# Varying a nanobody against a putative bacterial endonuclease

The starting design was a nanobody that the model could not place with confidence on its target, a putative endonuclease from bacteria. Every structure and every shift in binding described here came from computation, not experiment.

Target: MEKLSYVYILASGMYGTLYIGVTSNLIRRVWEHREGLVDGFTNEYGVKNLVWYEQHVDIYGAITKEKQIKEWRRDWKIELIQKTNPLWRDLFPDICA

Starting nanobody: EVQLVESGGGLVKPGGSLRLSCAASIFTLSDFVMAWFRQAPGKEREFVSAITRGGSTYYADSVKGRFTISRDNAKNSLYLQMNSLRAEDTAVYYCAAALITVDNRVDSTEVQYWGQGTLVTVSS

The predicted pose of the binder on its target:
């Protein structure tokens, strides 16, 4: 049975530094980012708030979307976030409910 | 059906070398964090090494300086060069595909696909 997969965007704050990732366990992965446990960029730059995510039924769809978003202009990434989350709320409490 | 197939295991004397290979079918290795794990008899499976999608490499402390992970994207294959082998390196070695590293390793719960394993025995 294949796991569900997620593409997600973290931000350091409204209009802040962005990180795009993919995971099969969104809650655990975002928690690890928030605790400074994930290697590299997000820990170094304080990029910890979940501001956008999208569920995919297979890993390849999620990886494909992640690659697309990473290559987008920053304006397009911001537009994507603001379409569903105009105030850049941290969505982590919502996925934990 | 996704398959990761390890090869290159065998019997080797202490101080010897082996090169393990892992070939993937269906998926592209460069889309994943690729890793090696090992499991000695009576022990839990443990992290050995990883190579990220960007090419950064990580090693368990017990193998640093002796093992080298590499990837050949043209052959869609992962390798582990094991030098200066010791008796404690005896284990079944598993190829694994994951999405991320945490704390300089891959956690087994992050593994999307496992290989079947290849036995490495280091003995006099």
């Amino acid at each position: 049975m294949e796991k569900l997969s997620y593409v997600y965007i973290l931000a350091s704050g409204m209009y802040g530094t962005l990180y795009i990732g993919v995971t099969s366990n969104l809650i655990r992965r975002v928690w690890e980012h928030r605790e400074g446990l994930v290697d590299g960029f997000t820990n170094e730059y304080g990029v910890k708030n979940l501001v956008w995510y999208e569920q995919h039924v297979d890993i390849y769809g999620a990886i494909t979307k992640e690659k697309q978003i990473k290559e987008w202009r920053r304006d397009w990434k911001i537009e994507l976030i603001q379409k569903t989350n105009p105030l850049w709320r941290d969505l982590f409490p919502d996925i934990c409910a | 059906e996704v398959q990761l197939v390890e090869s290159g295991g065998g019997l080797v004397k202490p101080g010897g070398s082996l090169r393990l290979s892992c070939a993937a079918s269906i998926f592209t290795l460069s889309d994943f964090v690729m890793a090696w794990f090992r499991q000695a008899p009576g022990k839990e499976r443990e992290f050995v090494s990883a190579i990220t999608r960007g090419g950064s490499t990580y090693y368990a402390d017990s193998v640093k300086g002796r093992f080298t992970i590499s990837r050949d994207n043209a052959k869609n294959s992962l390798y582990l060069q094991m030098n200066s082998l010791r008796a404690e390196d005896t284990a079944v070695y598993y190829c694994a595909a994951a999405l991320i590293t945490v704390d300089n390793r891959v956690d087994s719960t992050e593994v999307q696909y496992w290989g079947q394993g290849t036995l490495v025995t280091v003995s006099s």

Residues are numbered sequentially along each chain, not by an antibody scheme, and belong to the nanobody unless marked as the target's. Each mutant was built on and compared with the incumbent, the best design so far.

## 1. D31L + R53G

By the model, D31L + R53G was less likely to bind than the start. It removed an acid from CDR1 and a base from CDR2, but neither design had a reliable pose to explain the decline.

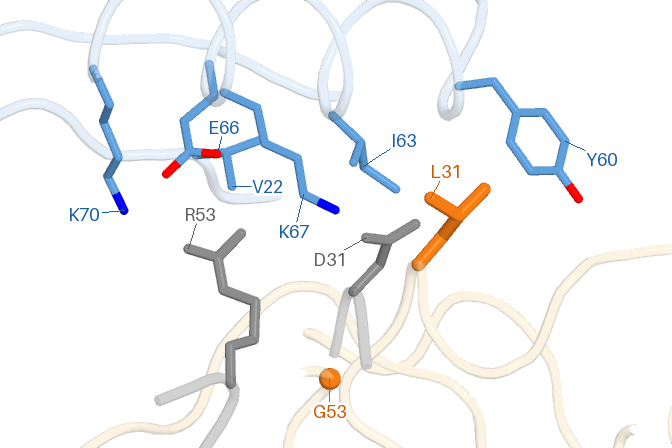
D31L + R53G near target I63, E66 and K67, with old side chains gray, new ones orange and target residues blue. Here and below, any dashes link polar atoms that lie close in one sampled model; the text goes by what most predictions agree on, which may be fewer bonds.

## 2. R53I + T101S

R53I + T101S lowered the predicted chance of binding. The CDR2 arginine became a branched hydrophobe, and CDR3 lost a methyl group. With the placement still uncertain, no contact could be blamed.

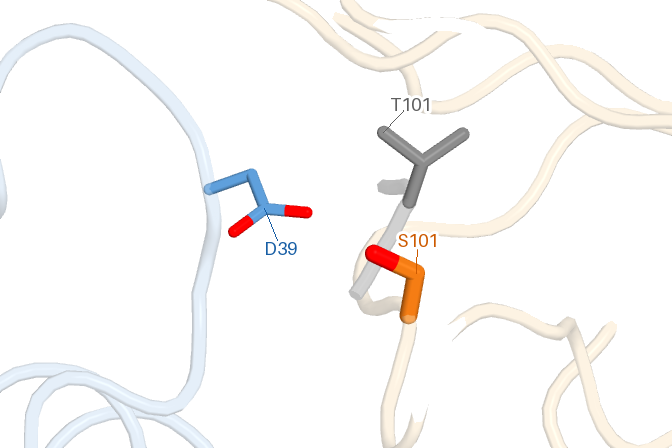
T101S with target D39.

## 3. R53V + R105F

The model judged R53V + R105F less likely to bind. Exchanging arginines in CDR2 and CDR3 for nonpolar side chains produced no trustworthy interface to interpret.

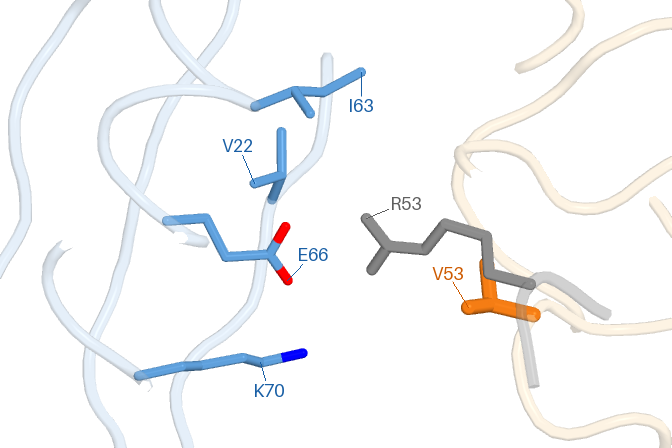
R53V with target V22, I63, E66 and K70.

## 4. D31K + Y113F

With D31K + Y113F, modelled binding became less likely. The mutations reversed a CDR1 charge and removed a CDR3 hydroxyl. The pose stayed unresolved, and the start remained the incumbent.

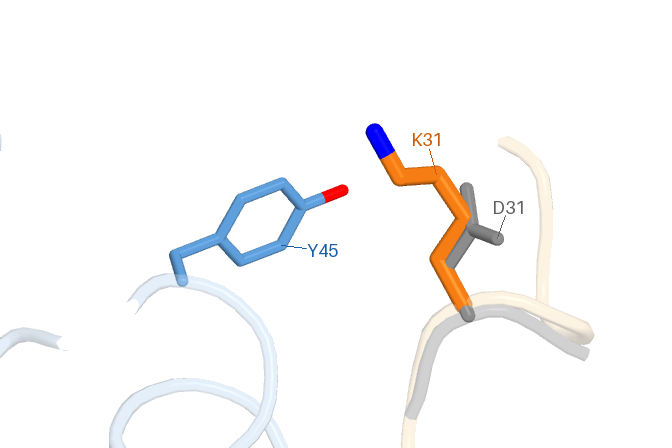
D31K with target Y45, the old binder superimposed on the new pose.

## 5. I100N + D107P

I100N + D107P was far more likely to bind, by the model, and became the incumbent. The nanobody now took a definite position. In CDR3, N100 hydrogen-bonded to the backbone of target V22 and to target R29, which it also rested against. An isoleucine side chain cannot form such bonds.

P107 made no lasting contact, though proline may have stiffened the loop. Either mutation, or both, could have driven the gain.

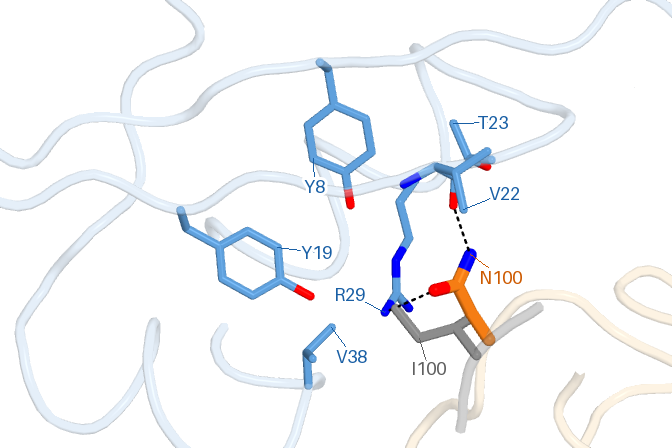
I100N among target V22, T23 and R29.

## 6. F32Y + Q112R

F32Y + Q112R sharply reduced the predicted likelihood of binding, and the pose became uncertain. F32 in CDR1 had lain against target I59, Y60 and I63, a hydrophobic helical patch. Q112 in CDR3 had hydrogen-bonded to target S24 and touched target I59. The added hydroxyl may have suited that patch poorly, or arginine may have been too long or too positive.

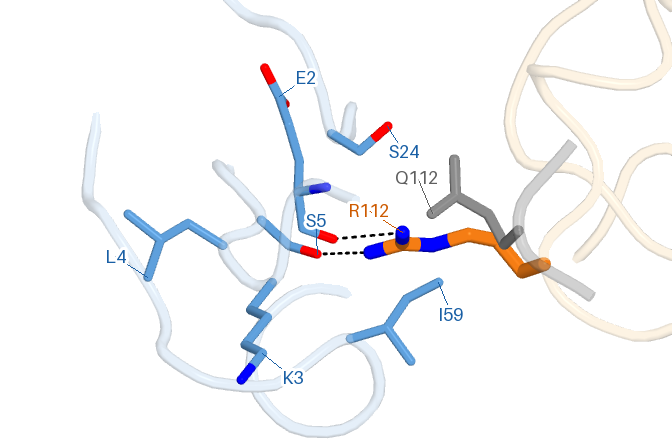
Q112R near target K3, S24 and I59.

## 7. F27M + L99T

The model rated F27M + L99T much less likely to bind and could no longer place it. F27 in CDR1 had leaned on target Y60, while L99 in CDR3 had nestled among target T23, S24, I59 and I63. Shorter, more polar threonine probably filled that space poorly, although the lost aromatic ring could also have mattered.

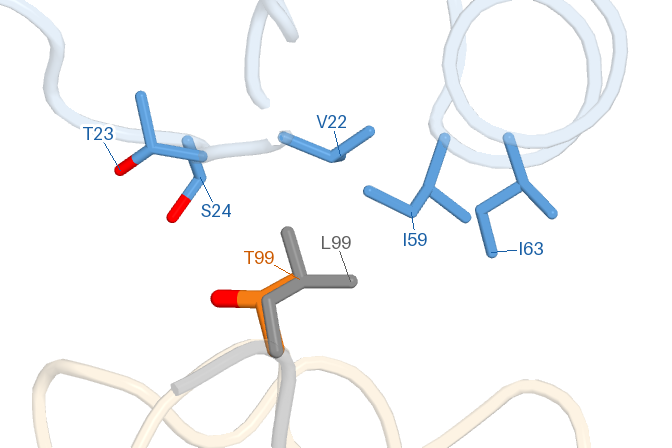
L99T among target T23, S24, I59 and I63.

## 8. F32Y + L99R

For F32Y + L99R, predicted binding was far less likely, with no dependable pose. Both original side chains had touched target I59 and I63. Burying a hydroxyl or a charge against isoleucines means shedding water without gaining a polar partner, a plausible cost here.

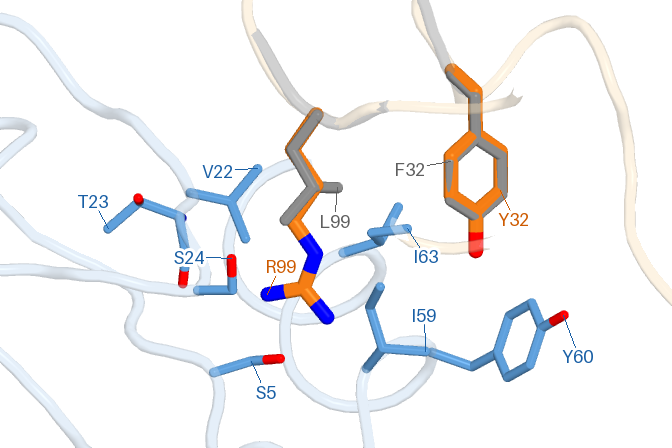
F32Y + L99R overlaid on the incumbent's pose, near target I59, Y60 and I63.

## 9. L99F + E110M

L99F + E110M came out much less likely to bind in the model, its placement unclear. Phenylalanine kept position 99 hydrophobic but may have been too bulky. Methionine gave up the salt bridge from E110 in CDR3 to target R28, although it also removed a negative charge close to target E32.

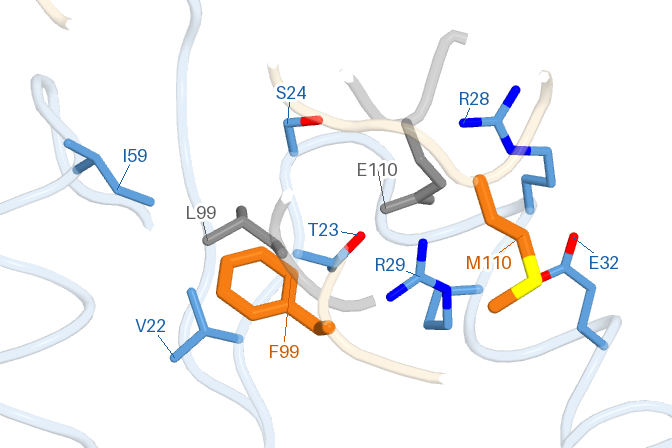
L99F + E110M with target T23, R28, E32 and I59.

## 10. F27Q + T109Q

F27Q + T109Q left the predicted chance of binding about the same, so the incumbent stayed. Q27 still lay against target Y60, suggesting that this contact did not require a ring. In CDR3, Q109 rested on target R28, to which T109 had hydrogen-bonded. Elsewhere, F32 lost touch with target I59, and L99 with target S24.

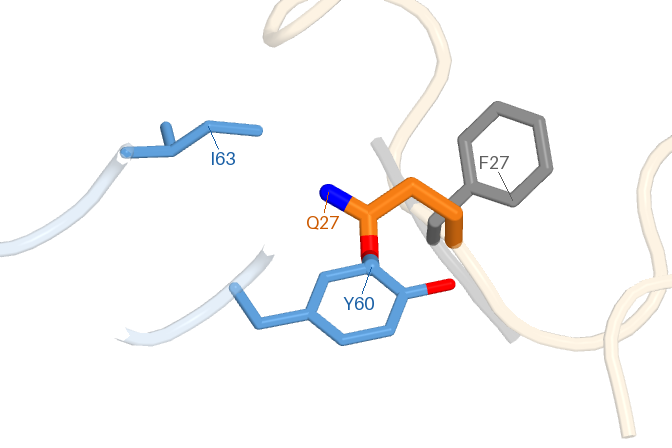
F27Q beside target Y60 and I63.

## 11. E110Y + Q112E

E110Y + Q112E raised the modelled likelihood of binding and was carried forward. Y110 surrendered the salt bridge to target R28 but lay along target R28 and E32, hydrogen-bonding to both. A neutral, polar ring plausibly suited these opposite charges better than an acid that repelled one of them.

E112 kept glutamine's contacts with target S24 and I59 and added a salt bridge to target K3. Meanwhile, N100 traded its hydrogen bond to target R29 for bonding and packing with target T23, and V102 reached target L37.

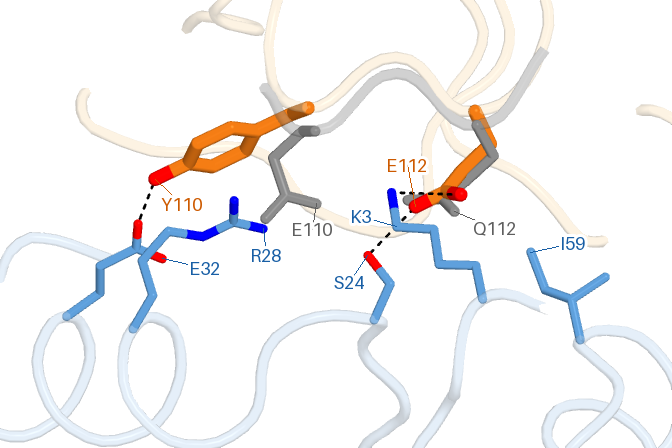
E110Y + Q112E with target K3, S24, R28, E32 and I59.

## 12. Y110V + E112A

Y110V + E112A made binding far less likely by the model, which found no clear pose. These small nonpolar side chains could reproduce neither tyrosine's hydrogen bonds to target R28 and E32 nor glutamate's links to target K3 and S24, which probably explained the fall.

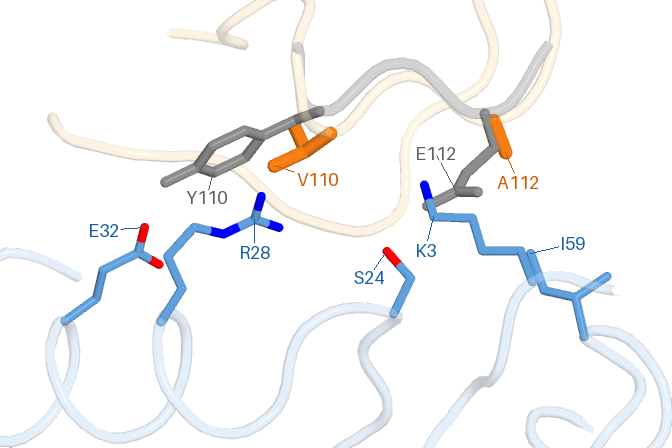
Y110V + E112A overlaid on the incumbent's pose, with target K3, S24, R28 and E32.

## 13. R53I + N100I

The predicted chance of binding for R53I + N100I fell steeply, and the pose was lost. R53 had formed a salt bridge with target E66, despite the like charge of target K70 nearby. N100 had hydrogen-bonded to target T23 and the backbone of target V22. Isoleucine could fill neither role, but the two losses could not be weighed separately.

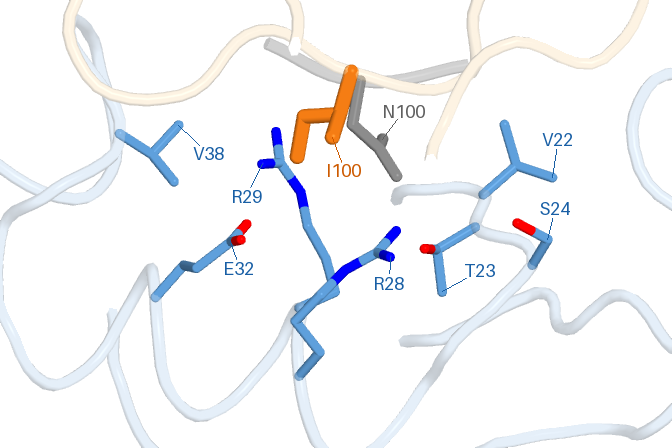
N100I overlaid on the incumbent's pose, near target V22, T23 and R29.

## 14. D31I + V102S

D31I + V102S was much less likely to bind, according to the model, and had no settled position. D31 had touched target I63 and formed a salt bridge with target K67, while V102 in CDR3 had sat against target E32 and L37. Losing the charge pair, valine's nonpolar surface or both may have been responsible.

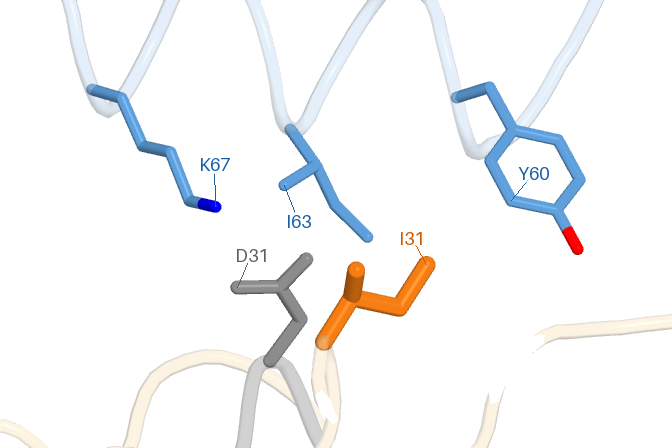
D31I near target Y60, I63 and K67.

## 15. D31A + F32K

With D31A + F32K, the computed likelihood of binding dropped heavily, leaving no reliable placement. Alanine could not pair with target K67, and lysine put a charge where phenylalanine had covered target I59, Y60 and I63. Either could have loosened CDR1's hold on the helix.

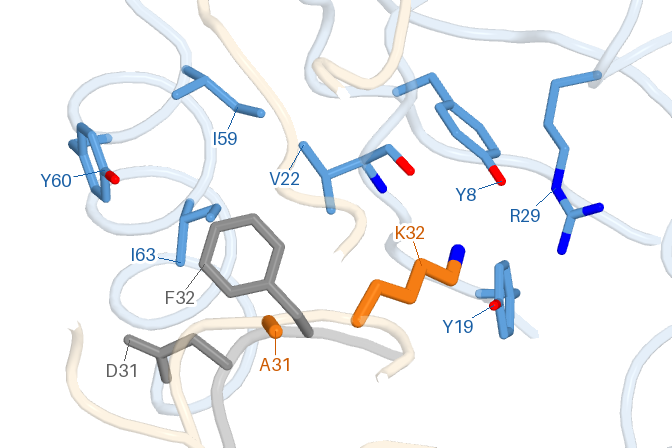
D31A + F32K overlaid on the incumbent's pose, with target I59, Y60 and I63.

## 16. D31L + Y113K

The model found D31L + Y113K far less likely to bind and could not position it confidently. Leucine removed the acid facing target K67, while lysine replaced a CDR3 ring that had touched target I59. Every mutant lacking D31 had fared worse, which suggested a role for the acid, though each also carried another mutation.

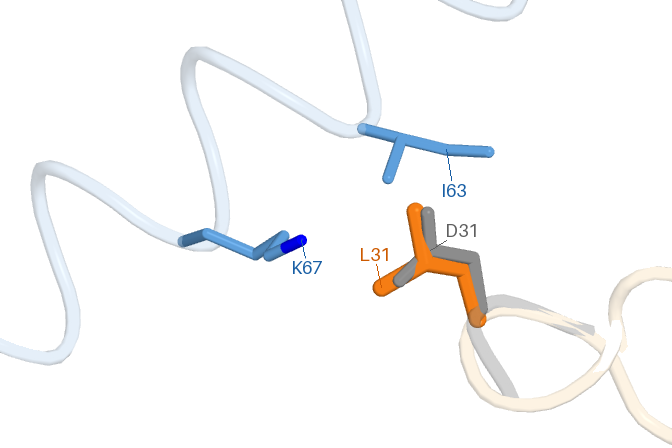
D31L overlaid on the incumbent's pose, beside target I63 and K67.

## 17. D103L + T109D

D103L + T109D was more likely to bind, by the model, and took over as incumbent. In CDR3, L103 kept the backbone-to-backbone hydrogen bond with target L37 and added packing against that leucine. T109 had by now only grazed target R28, whereas D109 formed a salt bridge with it. Each new side chain appeared better matched to its neighbor, and both may have contributed.

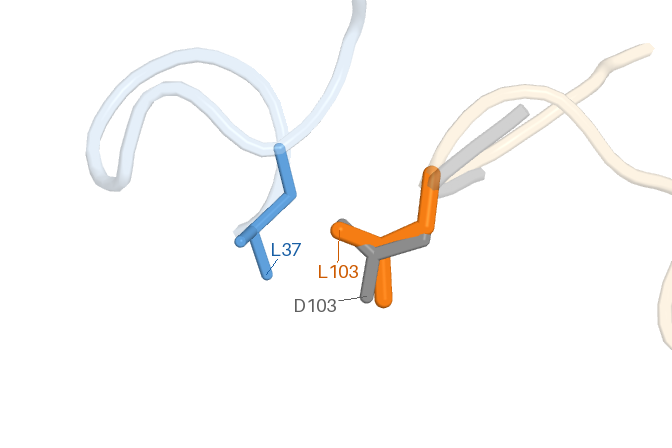
D103L beside target L37.

## 18. R53K + N100D

R53K + N100D was about as likely to bind as the incumbent, by the model, and was not kept. K53 preserved the salt bridge to target E66 and remained near target K70. D100 still hydrogen-bonded to target T23 and gained salt bridges with target R28 and R29, but lost the bond to the backbone of target V22. These gains and losses may have cancelled.

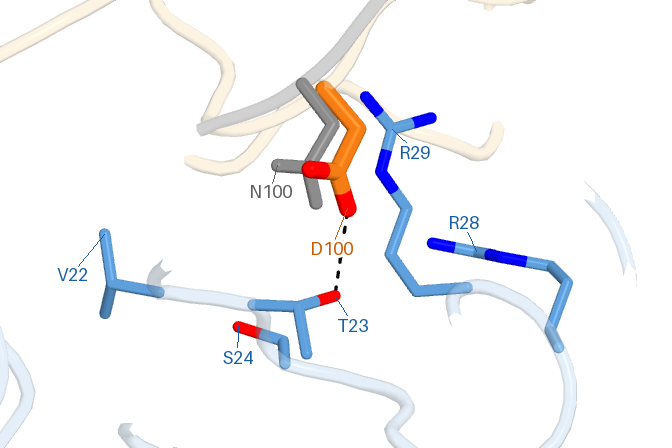
N100D among target V22, T23, R28 and R29.

## The best design and what the target favored

Mutant 17 ranked highest, carrying I100N + D103L + D107P + T109D + E110Y + Q112E, all in CDR3. It had a confidently modelled interface and was predicted to be far more likely to bind than the start.

Final nanobody: EVQLVESGGGLVKPGGSLRLSCAASIFTLSDFVMAWFRQAPGKEREFVSAITRGGSTYYADSVKGRFTISRDNAKNSLYLQMNSLRAEDTAVYYCAAALNTVLNRVPSDYVEYWGQGTLVTVSS

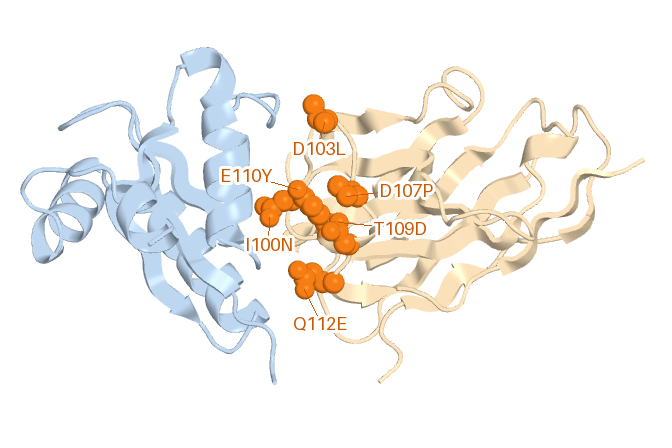
The final complex, with the target pale blue, the binder pale orange and side chains that differ from the start as orange spheres.

Because mutations came in pairs, preferences at single positions remained inferences. The predictions favored nonpolar cover for target I59, Y60 and I63, supplied by F32 and L99, and for target L37, supplied by V102 and L103. Position 100 suited a small polar side chain, asparagine or aspartate, able to hydrogen-bond to the target's strand at T23.

Around these, the model favored complementary charges: D31 for target K67, arginine or lysine at 53 for target E66, D109 for target R28 and E112 for target K3. Neutral Y110 suited the mixed charges of target R28 and E32, and position 27 tolerated glutamine. The predictions argued against added polarity at 32, departures from leucine at 99, isoleucine at 100, and nonpolar replacements for the charges at 31, 53 and 112.